Minibinder design against a Bacteroidota anti-sigma factor antagonist

The target is an anti-sigma factor antagonist from Bacteroidota.

Target sequence: MKYELEEQDKYTIITLKQEKVDSSIAPDIKSKLVKMHAEGVGNLVIDLADVKYMDSSGLSALLVGNRLFTEDGGDFILCNISDHVMKLINISQLDKVLSIVQNKEEAVDLVYMNELEREFKKENPDGE

Starting binder sequence: PSAAEEARLDRLLVAFFAFVFEIAERKVTPADLERLLEMMGELRQFYSDEEVERTFGAVYRKFQ

Predicted complex (target, then binder):
């Protein structure tokens, strides 16, 4: 599977360099997501700008990644989603489960806003 | 979770969404709705009832 990584202090962006995300590469994507989480990545942005086609295998891999990162209180954010992929997300009703923004800049802004909120709650817990 | 449990969940998720995409291209039948409920039942082995209803139940209601 072809991809690019941008690793920063508070987030990692993985850009999938694949036109089709189907059963031929979905297991590799899932394995990579699991590995990044195991290595300590807490906030992940998935840039889908090059992805023009996806099927159930690809969608399943994204759902697994979403559960993995968000169960630990981190972010899992999709951006640059094509009309085709958005249609699949809407058909499957996963638009209510997945965090979706327009582009990488918005995804990074969301990570920092969420990190600030988490740090504020840690230093100023709600009531007793 | 075991490698066997993860593989089973993966197969269930792939099958569930493959079926959803298939029936979205044609007329949904009562048998299709029954199969969706069966798959949601299997997913309850991995997800709480609330998670199944929230994540997968919305699809079922869309096709009802």
């Amino acid at each position: 599977m072809k991809y690019e990584l941008e690793e920063q202090d508070k987030y990692t962006i993985i850009t999938l360099k694949q036109e089709k995300v189907d059963s031929s590469i979905a297991p590799d994507i899932k394995s990579k997501l699991v590995k990044m989480h195991a290595e300590g990545v807490g906030n992940l942005v998935i840039d889908l700008a090059d992805v023009k086609y996806m099927d159930s295998s690809g969608l399943s891999a994204l759902l697994v990644g979403n559960r993995l990162f968000t169960e630990d209180g981190g972010d899992f954010i999709l951006c640059n989603i094509s009309d085709h992929v958005m249609k699949l997300i809407n058909i499957s009703q996963l638009d209510k489960v997945l965090s979706i923004v327009q582009n990488k800049e918005e995804a990074v802004d969301l990570v920092y806003m969420n990190e600030l909120e988490r740090e504020f709650k840690k230093e100023n817990p709600d009531g007793e | 979770p075991s490698a066997a449990e993860e593989a089973r969940l993966d197969r269930l998720l792939v099958a569930f969404f493959a079926f959803v995409f298939e029936i979205a291209e044609r007329k949904v039948t009562p048998a299709d709705l029954e199969r969706l409920l069966e798959m949601m039942g299997e997913l309850r082995q991995f997800y709480s009832d609330e998670e199944v209803e929230r994540t997968f139940g919305a699809v079922y209601r869309k096709f009802q």

All structures and outcomes below are predictions from a structural model, and none has been verified by experiment.

1. With phenylalanine in place of the binder's Leu13, the variant is far inferior to the starting design by the score. Leu13, in helix 1, only grazes target Ser60, Leu63 and Val64. The model cannot place the variant reliably on the target, so there are no new contacts to inspect. A rigid aromatic ring may fit poorly here.

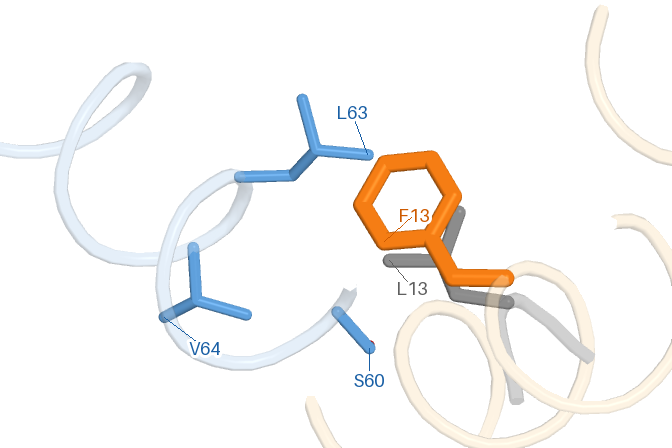
Phenylalanine (orange) in place of Leu13 (gray), with target Ser60, Leu63 and Val64 in blue. Each close-up shows one of several predicted models, with close polar atoms joined by dashes; the text counts only contacts that most of the models share.

2. Histidine in place of Val20 is far inferior by the score. This helix 1 valine lightly touches target Ile91 and Ser92, and the variant has no dependable docked arrangement. Plausibly, a larger, polar ring is hard to accommodate beside the hydrophobic isoleucine. The starting design remains the running best.

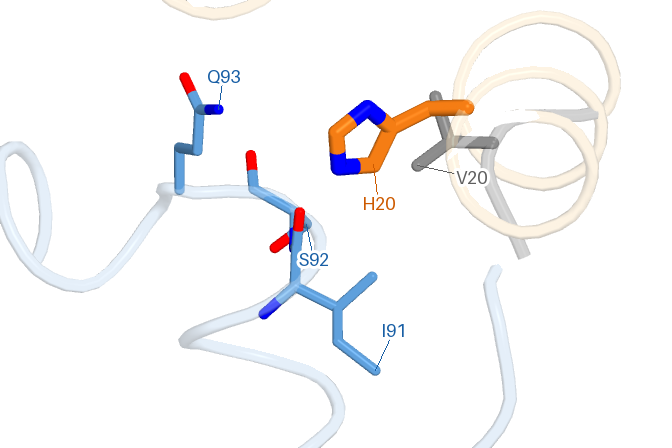
Histidine in place of Val20, near target Ile91, Ser92 and Gln93.

3. Proline in place of Ala58 gives a variant that is far superior by the score. In helix 3, the alanine rests against target Gln93; the proline keeps that contact and also reaches target Lys96. Proline often disrupts helices, but here its ring may add useful packing surface while restraining the backbone. This variant becomes the running best.

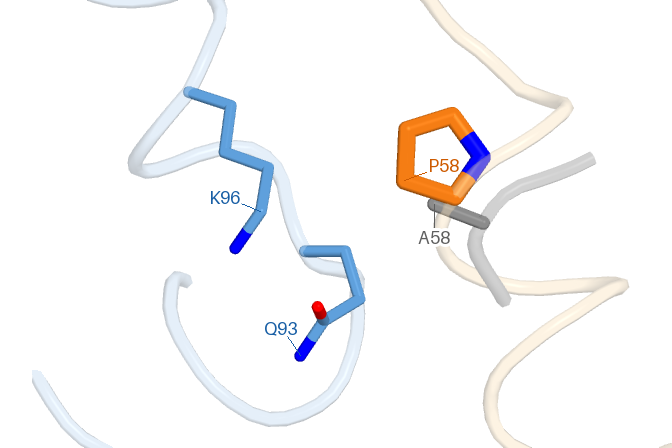
Proline in place of Ala58, with target Gln93 and Lys96.

4. Glutamine in place of Asp10 leaves the score essentially unchanged. The helix 1 aspartate forms a salt bridge with target Lys30, whereas the neutral glutamine only brushes Lys30, Ser57, Ser60, Ala61 and Val64. Binder Glu6 picks up a salt bridge to Lys30, and the backbones of binder Leu13 and Val14 gain hydrogen bonds to target Ser60, which may offset the loss. The running best keeps Asp10.

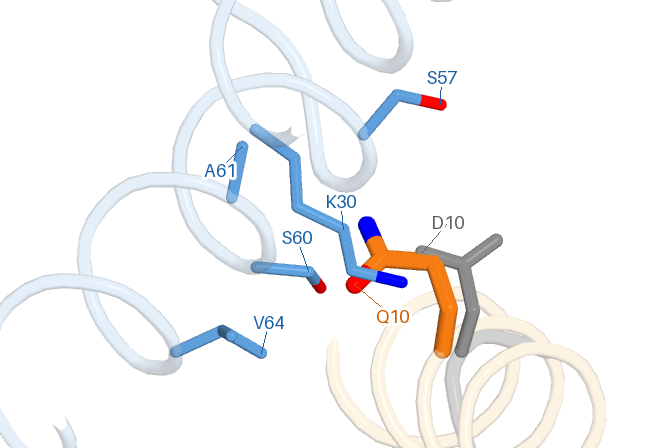
Glutamine in place of Asp10, with target Lys30, Ser57, Ser60, Ala61 and Val64.

5. Phenylalanine in place of Leu13, now alongside Pro58, is far inferior to the running best by the score. This time the ring settles against target Val64, where leucine made only glancing contact. Binder Tyr47 gains a hydrogen bond to target Arg67, but that arginine loses its salt bridge with binder Glu51 and its hydrogen bond to the backbone of binder Phe46. Binder Thr55 also leaves target Leu63. The ring seems to gain local packing at its neighbors' expense, and it is not kept.

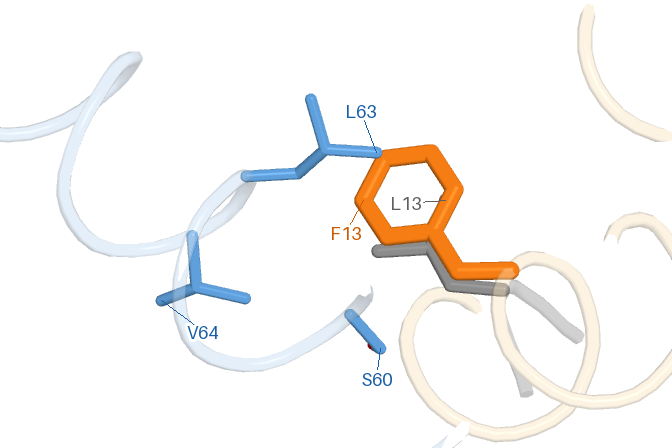
Phenylalanine in place of Leu13 in the Pro58 design, with target Ser60, Leu63 and Val64.

6. With asparagine in place of Asp10, the variant is on a par with the running best by the score. The salt bridge to target Lys30 gives way to a faint contact, with no replacement appearing elsewhere. Since both neutral amides are tolerated, this charge pair probably contributes little. Asp10 is retained.

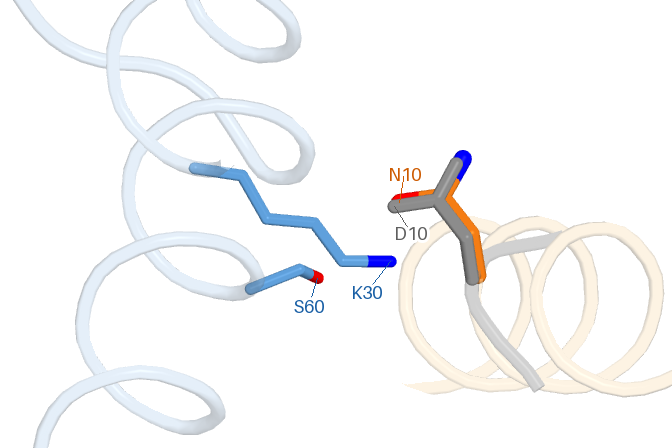
Asparagine in place of Asp10, with target Lys30 and Ser60.

7. Leucine in place of Ala24 proves far inferior by the score. The alanine, late in helix 1, just reaches target Ile91. A larger hydrophobic side chain could in principle pack better there, but the model finds no convincing complex. There may be too little room, either against the target or within the binder's own fold.

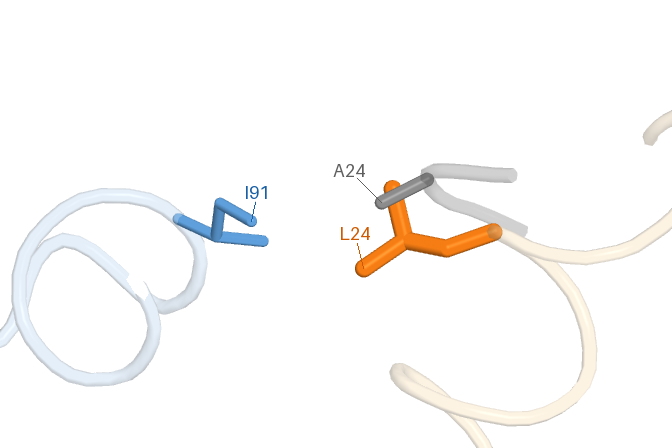
Leucine in place of Ala24, beside target Ile91.

8. By the score, asparagine in place of Val59 is far inferior to the running best. The helix 3 valine packs against target Ser92 and Gln93, and the variant's position on the target is uncertain. An amide has neither the nonpolar surface nor the branched shape of valine, and either could matter here.

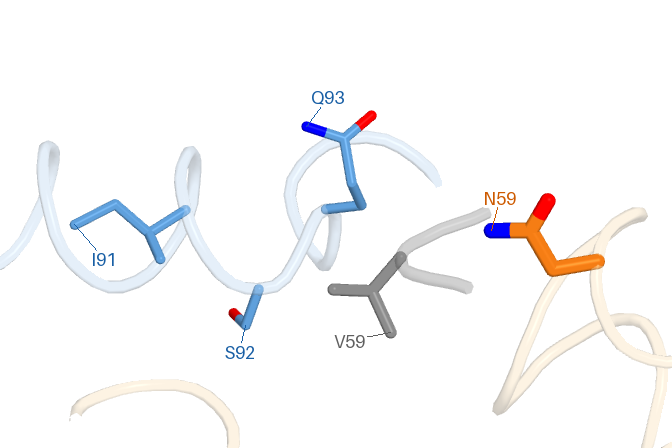
Asparagine in place of Val59, with the variant laid onto the earlier design's pose beside target Ile91, Ser92 and Gln93.

9. Arginine in place of Ala24 makes the design far inferior by the score. Where alanine skims target Ile91, arginine leaves the model without a reliable binding arrangement. A charged and a hydrophobic replacement fare alike, which points to size as the likely problem. The running best still differs from the start only by Pro58.

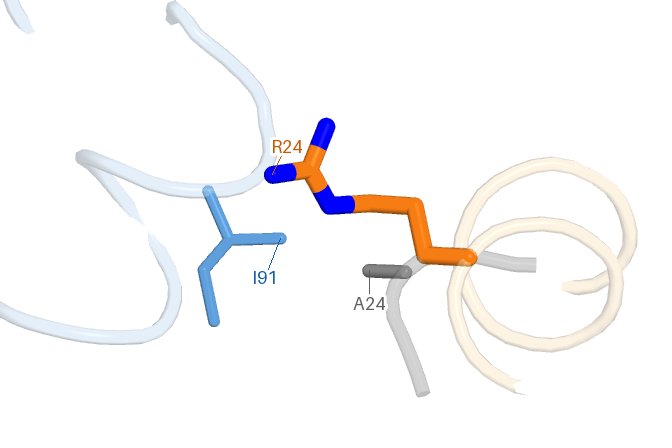
Arginine in place of Ala24, beside target Ile91.

10. Glutamate in place of Leu13 is superior by the score. Leucine's marginal contacts give way to a hydrogen bond with target Ser60 and a salt bridge with target Arg67. Binder Val14 and Phe21 gain packing on target Ser56 and Ser92, respectively, and binder Tyr47 hydrogen-bonds to Arg67. Binder Phe17 loses its packing on Ser56, binder Phe56 leaves target Leu63, and the backbone bond from binder Phe46 to Arg67 disappears. A flexible acid appears to suit these polar neighbors better than leucine or phenylalanine does. Glu13 joins Pro58 in the running best.

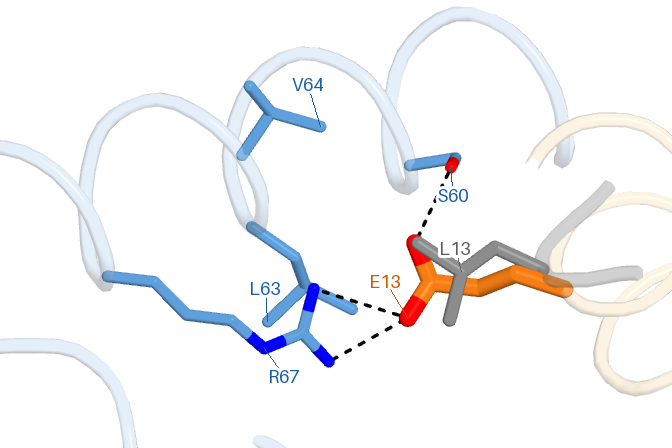
Glutamate in place of Leu13, with target Ser60, Leu63, Val64 and Arg67.

11. With aspartate in place of Ala18, the variant is superior to the running best by the score. This helix 1 alanine hardly meets target Ser56, while the aspartate hydrogen-bonds to it through both side chain and backbone. The backbone bond from binder Val14 to that serine is lost, and binder Glu13 and Glu51 gain packing on target Ser60 and Arg67, respectively. A short carboxylate is a good partner for a serine hydroxyl, which probably explains the gain. Asp18 is carried forward.

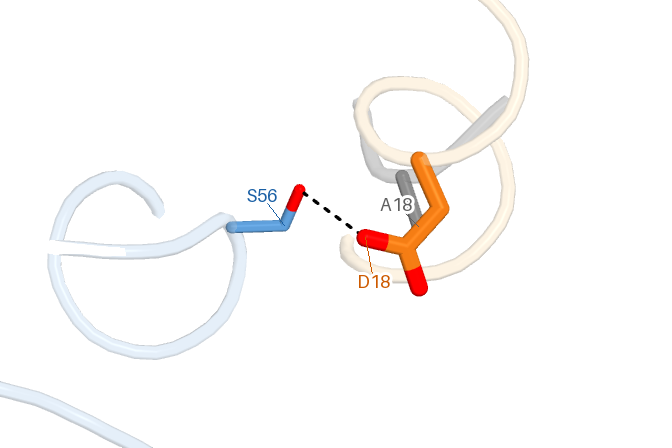
Aspartate in place of Ala18, with target Ser56.

12. Arginine in place of Glu34 makes no appreciable difference to the score. Neither side chain at this helix 2 position keeps any lasting contact with the target. The charge reversal is presumably tolerated because it lies away from the interface. The running best keeps Glu34.

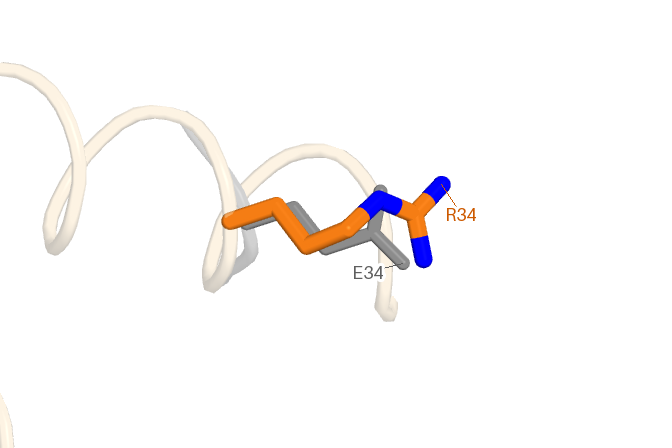
Arginine in place of Glu34, with no target residue close enough to be drawn.

13. Threonine in place of Val59 comes out far inferior by the score. Valine's packing on target Ser92 and Gln93 is exchanged for a hydrogen bond to the Ser92 backbone. Binder Lys62 gains hydrogen bonds to the backbones of target Asn90 and Ile91, and binder Phe17 regains packing on target Ser56, while binder Glu13 loses its packing on target Ser60. Threonine has nearly the shape of valine, so the result suggests that nonpolar contact here is worth more than the added hydrogen bonds.

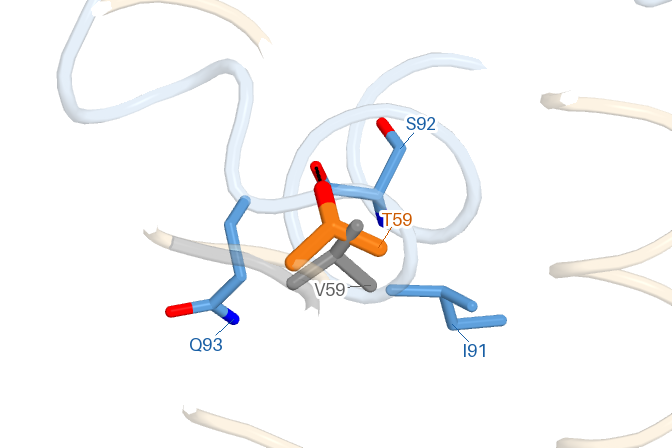
Threonine in place of Val59, with target Ile91, Ser92 and Gln93.

14. Leucine in place of Phe21 is inferior by the score. From helix 1, the phenylalanine spans target Leu59, Leu88, Ile91 and Ser92, whereas leucine reaches only Leu88 and Ile91. Binder Phe17 gains packing and a backbone hydrogen bond at target Ser56, and binder Glu51 loses its packing on target Arg67. The smaller side chain likely leaves this mostly hydrophobic patch underfilled. Phe21 stays.

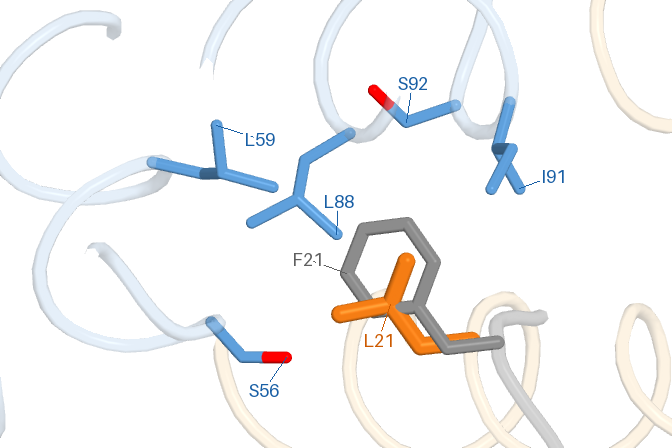
Leucine in place of Phe21, with target Ser56, Leu59, Leu88, Ile91 and Ser92.

15. With isoleucine in place of Val14, the variant is level with the running best by the score. The helix 1 valine lies against target Ser56, and isoleucine extends that contact to Ser57. A little more hydrocarbon against small polar residues seems to offer no advantage, and Val14 is retained.

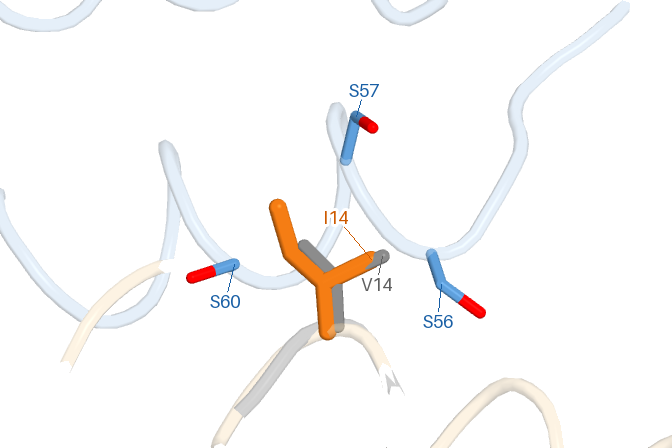
Isoleucine in place of Val14, with target Ser56, Ser57 and Ser60.

16. Leucine in place of Val59 is far inferior by the score. Like valine, it packs on target Ser92 and Gln93, so the local contacts do not explain the drop. Farther away, binder Glu51 loses its packing and salt bridge with target Arg67, and binder Glu13 loses its packing on target Ser60, while binder Phe17 gains contact with target Ser56. The longer side chain may shift helix 3. Taken with asparagine and threonine, this suggests that the position needs both valine's compact shape and its nonpolar character.

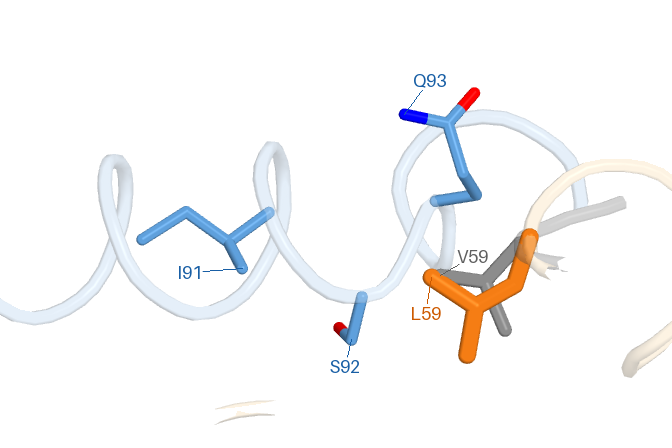
Leucine in place of Val59, with target Ile91, Ser92 and Gln93.

The best design overall is variant 11, which carries glutamate in place of Leu13, aspartate in place of Ala18 and proline in place of Ala58. It is far superior to the starting design by the score, and its interface is predicted with confidence.

Final binder sequence: PSAAEEARLDRLEVAFFDFVFEIAERKVTPADLERLLEMMGELRQFYSDEEVERTFGPVYRKFQ

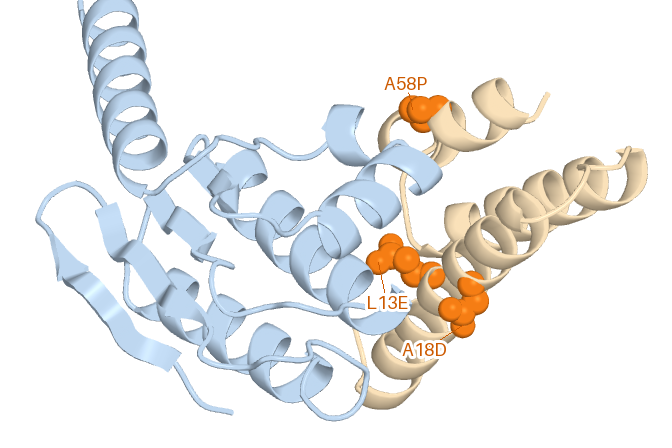
The whole final complex, with the target in pale blue, the binder in pale orange and the substituted side chains Glu13, Asp18 and Pro58 as orange spheres.

For this target, the predictions favor a hydrophobic center with well-matched polar partners beside it. On helix 1, binder Phe21 covers target Leu59, Leu88, Ile91 and Ser92, where an aromatic ring does better than leucine. Binder Phe17 packs on target Leu63, Ser92 and Leu94, although no variant tests it. Acidic side chains are favored at binder position 13, facing target Ser60 and Arg67, and at binder position 18, facing target Ser56. Binder Tyr47 and Glu51 also engage Arg67. On helix 3, the model prefers proline at position 58, against target Gln93 and Lys96, and valine at position 59, against target Ser92 and Gln93.

The binder tolerates neutral amides at position 10, isoleucine at 14 and arginine at 34, without predicted benefit. The predictions argue against phenylalanine at 13, histidine at 20, bulky side chains at 24, and polar or longer replacements for Val59. Added contacts alone are a poor guide, since the model favors them only where the side chain also appears to suit the space and chemistry around it.